A tyrosine on an exposed strand edge was the landmark of this site, offering its backbone to a partner strand. It belonged to the target, a PqqD family protein from a Marinimicrobia bacterium. None of the binders described here was made or assayed; their structures and binding effects are predictions.

Target sequence: MVDLRTVIPRPLVSHEIGKDGRVILLKPKFNSSFFKKYIMSRMKRPFYRIYLDEIGSAVWMKIDGKKCAATIADELYEEFKEKVEPRYERLWIFLVSMKRGKLVEF

Starting minibinder, 82 residues: DDFEEIEFDLGFPKNEEDYYYLYDKLSGEFKEQLIRDIRELIEDFLYPREKLLKKGLMSKKEMKKTAKLFVEALEEVIKENQ

The two are predicted to dock like this:
């Protein structure tokens, strides 16, 4: 397993906060400069909306391109305690999922 | 316009098995939506311009340039999703 002290995730997408307090990620449908410049400005719905659960929302709000994953996991534990254990393994899995979805980079 | 607003769920995983499910689901849903969006772009961007070409309101040179730019953009999208 990667050393989480060396993993510093940064966001690749913007977000909204829903009425229930959940984070909603706004992933552009296209990343191509041509589609962004000429097409997406004319689309009614240029984003996919990705709803995070309560714990996932807390993780997202801690992702800032400065804080390492080990610190994020420990802060998550302070907030949720046993609900997030094993925190390092579960956070790593979550970050990999988000990286594969082009939501974060590290 | 519910057809264009696809909503996805991504939660904090319980275990490694949950990760494989989330990864496959998210990736598959994005690819399906990408295919639908590309079809829509062909219909909304290229098809009207083909009609103008047939009516003599757009030159063959203009259409060839436009089609080339569109194909180049699609190639970028394909590379991004490999």
């Amino acid at each position: 397993m990667v050393d989480l002290r060396t993993v510093i995730p940064r966001p690749l997408v913007s977000h909204e906060i829903g009425k229930d307090g959940r984070v909603i990620l706004l992933k552009p449908k296209f990343n191509s400069s041509f589609f962004k410049k000429y097409i997406m400005s004319r689309m009614k719905r240029p984003f996919y909306r990705i709803y995070l659960d309560e714990i996932g929302s807390a993780v997202w709000m801690k992702i800032d391109g400065k804080k390492c994953a080990a610190t994020i996991a420990d802060e998550l534990y302070e907030e949720f305690k046993e609900k997030v254990e094993p925190r390092y393994e579960r956070l790593w899995i979550f970050l990999v999922s988000m990286k594969r979805g082009k939501l974060v980079e590290f | 316009d519910d057809f264009e607003e696809i909503e996805f769920d991504l939660g904090f995983p319980k275990n490694e098995e949950d990760y494989y499910y989330l990864y496959d689901k998210l990736s598959g849903e994005f690819k399906e939506q990408l295919i639908r969006d590309i079809r829509e772009l062909i219909e909304d961007f290229l098809y009207p311009r083909e009609k103008l070409l047939k009516k003599g309101l757009m030159s063959k040179k203009e259409m060839k340039k436009t089609a080339k730019l569109f194909v180049e953009a699609l190639e970028e999208v394909i590379k991004e999703n490999q």

At the outset, binder Phe8 and Leu10 paired with the target strand carrying that tyrosine, Tyr51. Binder Phe12 sat in a pocket that included target Ile55, Val59, Leu91 and Phe94. The binder's first helix lay against target Ile93, while its second and third covered target Phe30, Phe34 and Phe35. All mutations were made in the binder, each round starting from the current lead.

## Round 1: position 30

The mutation p.Phe30Leu left predicted binding about the same and was not kept. In the binder's second helix, phenylalanine had touched target Lys27, Tyr48 and Ile50. The smaller leucine no longer reached Ile50, but binder Leu34 gained a backbone hydrogen bond to target Tyr48, perhaps offsetting the loss.

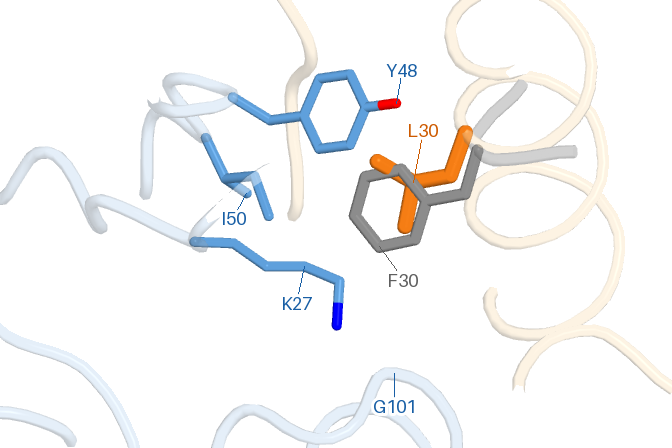
The p.Phe30Leu site, with the old side chain in gray, the new one in orange, and target Lys27, Tyr48, Ile50 and Gly101 in blue. These views use one predicted model apiece and draw its polar contacts as dashes; the text goes by what most predictions agree on, which may be fewer bonds.

## Round 2: positions 1 and 33

With p.Asp1Tyr/p.Gln33Tyr, the design ranked level with the current lead, which stayed. Binder Asp1 had no lasting target contact, while Gln33, in the second helix, had rested against target Tyr48. The variant could not be placed reliably, so what either new tyrosine did was unknown.

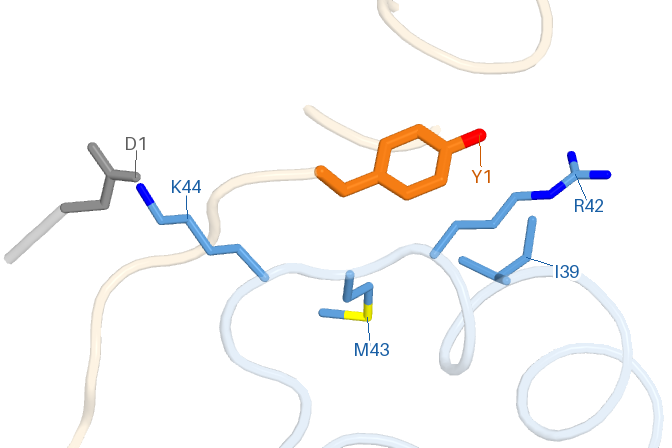
The p.Asp1Tyr site, overlaid on the earlier pose, with target Ile39, Arg42, Met43 and Lys44.

## Round 3: position 1

On its own, p.Asp1Tyr made no appreciable difference to the ranking and was set aside. The pose was again uncertain, leaving no evidence that an aromatic ring at the binder's N-terminus found a partner.

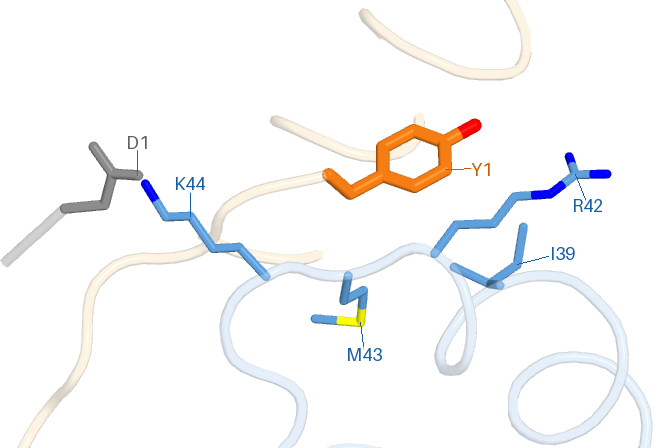
Target Ile39, Arg42, Met43 and Lys44, with the p.Asp1Tyr variant laid onto the earlier pose.

## Round 4: positions 4 and 8

The pair p.Glu4Asp/p.Phe8Leu scored alongside the current lead and did not replace it. Binder Glu4, in the opening loop, had no stable partner. Binder Phe8 had lain against target Tyr48 and Ile50, its backbone bonded to Arg49 and Tyr51. Leucine could in principle keep those backbone bonds, but the pose was too doubtful to tell.

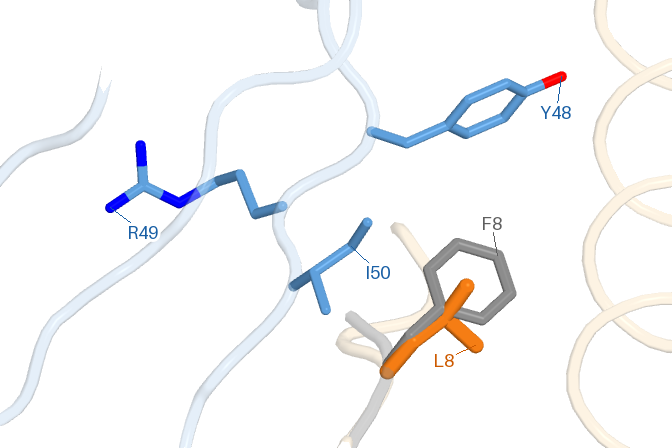
The p.Phe8Leu site with target Tyr48, Arg49 and Ile50.

## Round 5: position 1

Predicted binding held steady under p.Asp1Glu, which was not carried forward. Neither the shorter nor the longer acid engaged the target consistently. Binder Tyr19 picked up a contact with target Arg100, to no evident benefit.

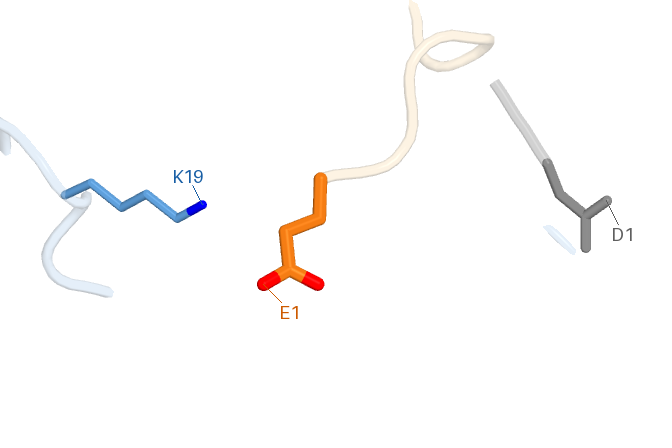
The p.Asp1Glu site and target Lys19, with the old binder laid onto the new pose.

## Round 6: positions 34 and 80

By the model, p.Leu34Phe/p.Glu80Asp was about as likely to bind as the current lead, and was dropped. In the binder's second helix, Leu34 had only grazed target Phe30 and Tyr48, whereas phenylalanine settled against that Phe30. In the third helix, shortening the acid traded contact with target Asn31 for a backbone hydrogen bond to Lys102.

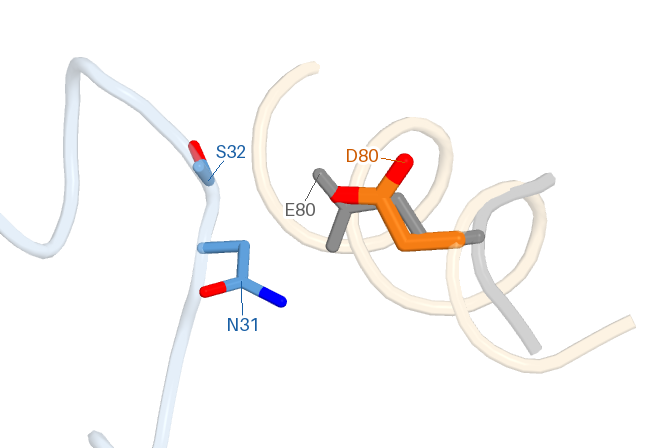
The p.Glu80Asp site with target Asn31 and Ser32.

## Round 7: positions 10 and 49

The variant p.Leu10Met/p.Arg49Asn was a comparable predicted binder, so the current lead stood. Methionine preserved the strand pairing with target Tyr51 and the contacts with Leu52 and Phe94, and also reached Ser97 and Met98. Asparagine, in the second helix, removed a positive charge near target Arg42. Both changes looked chemically reasonable, but binder Phe30 lost target Ile50, and the contacts did not clearly explain the tie.

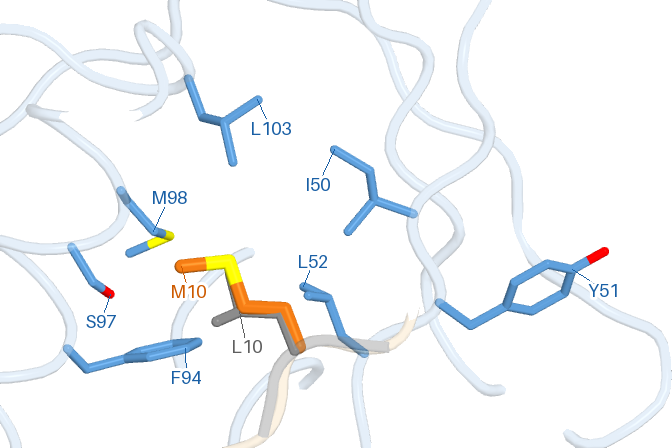
The p.Leu10Met site with target Tyr51, Leu52, Phe94, Ser97 and Met98.

## Round 8: positions 5 and 12

Introducing p.Glu5Gln/p.Phe12Tyr left the ranking essentially unmoved, and neither mutation was retained. In the opening loop, glutamine replaced a salt bridge to target Arg45 with a hydrogen bond and also touched Arg49. Tyrosine stayed in the pocket, losing target Val84 but hydrogen bonding to the backbone of Leu91. That bond may have repaid the cost of burying a hydroxyl.

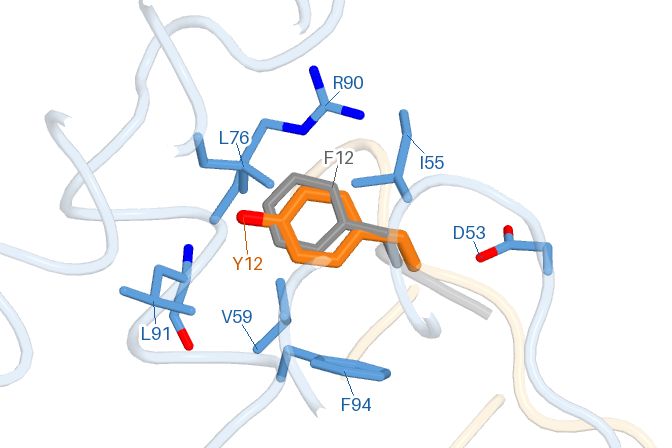
The p.Phe12Tyr site among target Ile55, Val59, Leu76, Leu91 and Phe94.

## Round 9: position 6

The mutation p.Ile6Asp was predicted to boost binding, and the variant became the current lead. Isoleucine had made no persistent contact from the opening loop. Aspartate formed salt bridges with target Lys29 and Arg45, touched Tyr48, and paired its backbone with that of Arg49. Binder Glu7 also gained a salt bridge to target Arg45, while binder Glu5 stopped resting against it. An acid probably suited this basic patch and helped extend the strand pairing.

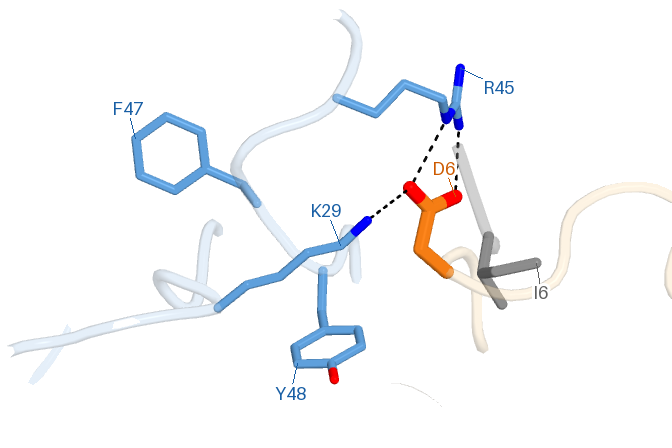
The p.Ile6Asp site with target Lys29, Arg45, Phe47 and Tyr48.

## Round 10: position 9

A design carrying p.Asp9Phe ranked about even with the current lead and was not adopted. On the binder strand, aspartate had brushed target Arg22 and Tyr51. The ring lay more fully against target Tyr51 and Asp53, while binder Phe30 lost a backbone hydrogen bond to target Tyr48, possibly an even trade.

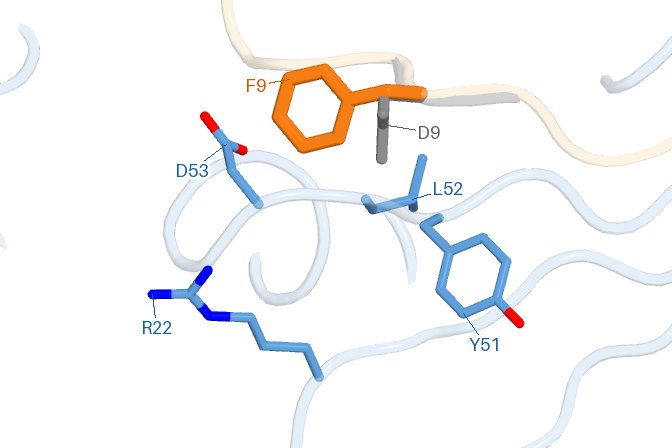
The p.Asp9Phe site with target Arg22, Tyr51, Leu52 and Asp53.

## Round 11: position 13

The substitution p.Pro13Ile gave a poorer predicted binder and was rejected. Proline had nestled against target Ile93 and Phe94, with a backbone hydrogen bond to Arg90. Its rigid ring may have shaped the loop that presented binder Phe12 to the pocket, although the variant gave no dependable pose to check this against.

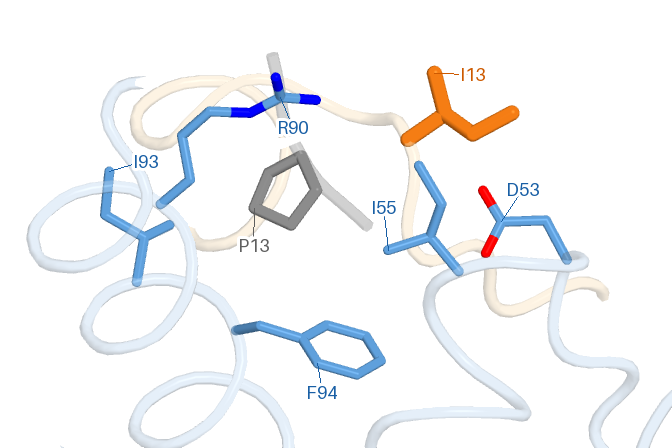
The p.Pro13Ile variant overlaid on the earlier pose, with target Arg90, Ile93 and Phe94.

## Round 12: positions 37 and 74

No clear change in predicted binding followed p.Asp37Asn/p.Leu74Ile, and the current lead remained. In the second helix, the neutral amide gave up a salt bridge to target Lys29, but touched Lys29 and Phe30 and hydrogen bonded to Tyr48, suggesting that the charge was dispensable. At binder position 74, in the third helix, both isomers merely skimmed target Phe35.

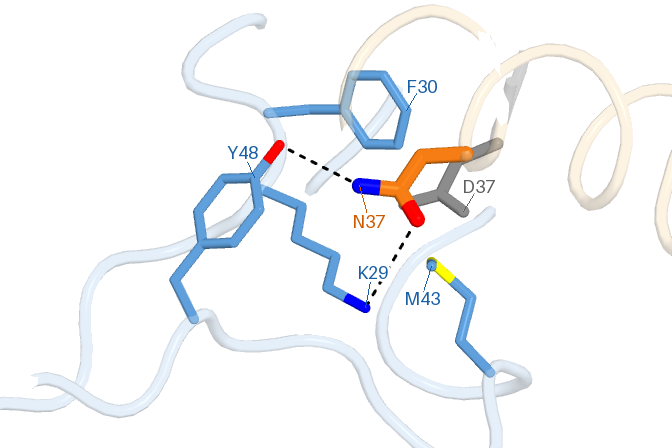
The p.Asp37Asn site with target Lys29, Phe30, Met43 and Tyr48.

## Round 13: positions 9 and 23

The pair p.Asp9Phe/p.Tyr23Pro scored far above the current lead, and both mutations were carried forward. Binder Phe9 again met target Tyr51 and Asp53. In the loop after the first helix, Tyr23 had touched and hydrogen bonded to target Arg100; proline instead sat against Ile93. Binder Glu7, Leu10 and Pro13 added contacts with target Tyr51, Ser97 and Arg90, respectively.

Because p.Asp9Phe alone had been neutral in the same background, the gain appeared to need the proline, by itself or together with Phe9. A stiffer loop may have seated the binder better against the target helix.

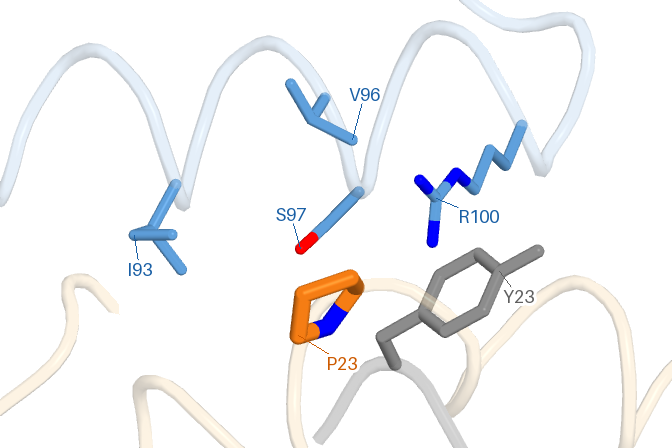
The p.Tyr23Pro site with target Ile93, Val96, Ser97 and Arg100, the old binder laid onto the new pose.

## Round 14: positions 22 and 30

With p.Leu22Thr/p.Phe30Ser, the design was far less likely to bind, by the model, and was discarded. Binder Leu22, in the first helix, had contacted target Ile93 and made a backbone hydrogen bond to Ser97. Binder Phe30 had touched target Lys27, Tyr48, Ile50 and Gly101. Neither small polar replacement held a contact, and the binder shifted. Lost hydrophobic surface was a likely cause, but the two mutations' shares could not be separated.

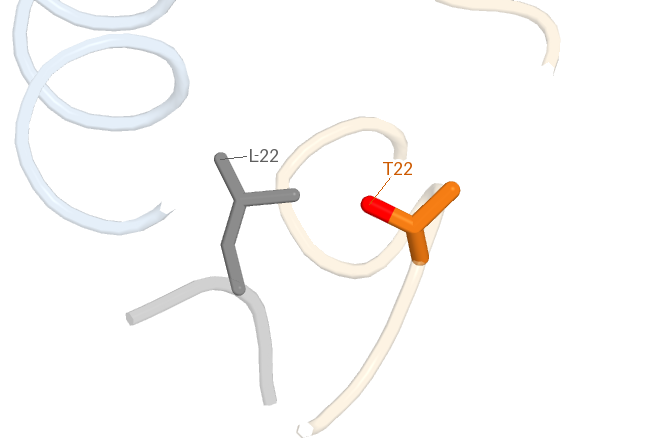
The p.Leu22Thr site, with the old binder laid onto the new pose and no target residue near enough to draw.

## Round 15: position 15

The mutation p.Asn15Glu was predicted to diminish binding sharply and was not kept. Asparagine, in the loop before the first helix, had only lightly touched target Arg90. Glutamate met target Pro86 instead, the binder moved, and its Tyr19 lost target Arg90 and Ile93. So faint an original contact did not explain so large a drop; asparagine may have supported the loop's shape.

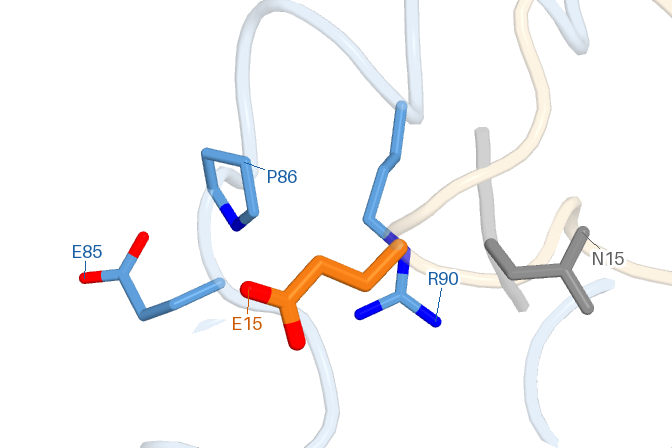
The p.Asn15Glu site with target Glu85, Pro86 and Arg90.

## Round 16: position 30

In this background, p.Phe30Leu ranked higher and gave the new current lead. Leucine kept target Lys27 and Tyr48 while releasing Ile50 and Gly101, and binder Asp24 gained a contact with target Arg100. The same mutation had been neutral in round 1, so its value apparently depended on the changes adopted since. A smaller hydrophobic side chain perhaps fitted better once the nearby loop held proline.

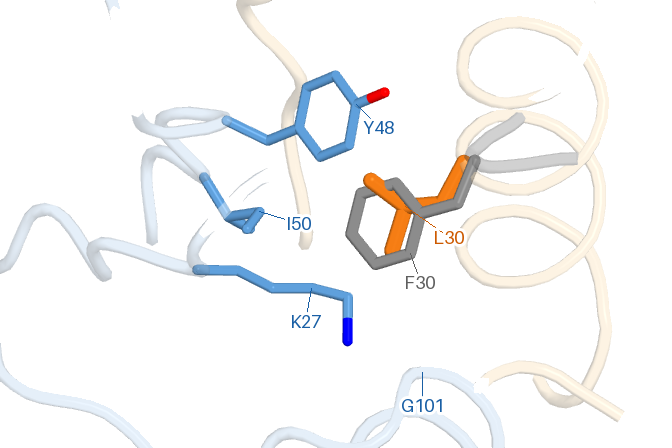
The p.Phe30Leu site with target Lys27, Tyr48, Ile50 and Gly101.

## Round 17: positions 41 and 80

The variant p.Leu41His/p.Glu80Arg scored far below the current lead, which was retained. From the second helix, Leu41 had tucked against target Phe30, Phe35 and Ile39; from the third, Glu80 had touched target Asn31. Both positions lost their contacts as the binder changed position. Polar histidine plausibly suited the hydrophobic patch poorly, though the charge reversal may also have contributed.

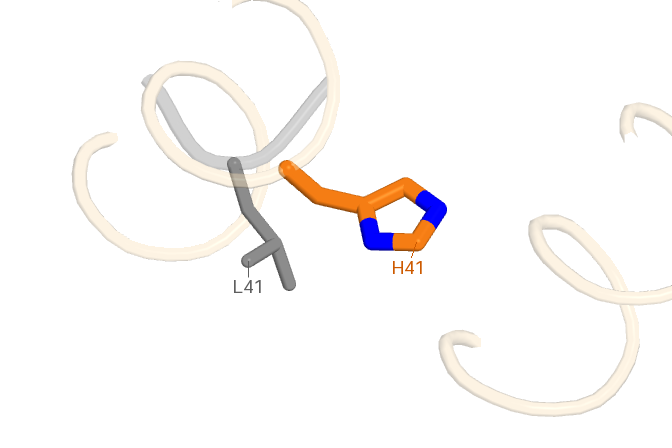
The p.Leu41His site, with the old binder overlaid on the new pose and no target residue within drawing range.

## What the predictions favored

The best design came from round 16 and carried p.Ile6Asp/p.Asp9Phe/p.Tyr23Pro/p.Phe30Leu. It was a far better predicted binder than the starting design, with a confidently modelled interface.

Final sequence: DDFEEDEFFLGFPKNEEDYYYLPDKLSGELKEQLIRDIRELIEDFLYPREKLLKKGLMSKKEMKKTAKLFVEALEEVIKENQ

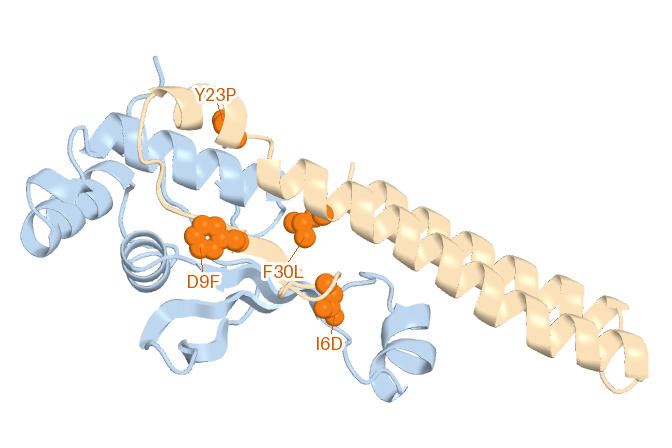
The final complex, with the target in pale blue, the binder in pale orange, and side chains that differ from the start as orange spheres.

The predictions favored a binder whose backbone at positions 6, 8 and 10 paired with target Arg49 and Tyr51, with acids at binder positions 6 and 7 facing the basic patch of target Lys29 and Arg45. Beyond the strand, they favored an aromatic residue at binder position 12, either phenylalanine or tyrosine, followed by Pro13 and Asn15.

Against target Ile93, the preferred design placed binder Tyr19, Leu22 and Pro23, the proline having been tried only alongside Phe9. Binder Asp24 formed a salt bridge with target Arg100. Binder position 30 did best as a hydrophobic residue, with leucine ahead only in the later background. Binder Leu41 and the nonpolar face of the third helix covered target Phe30, Phe34 and Phe35.

The predictions argued against isoleucine at binder position 13, glutamate at 15, and the paired polar or charged replacements at 22 and 30 or at 41 and 80. Changes at the N-terminal residue brought no predicted gain, and added contacts alone did not ensure a higher rank.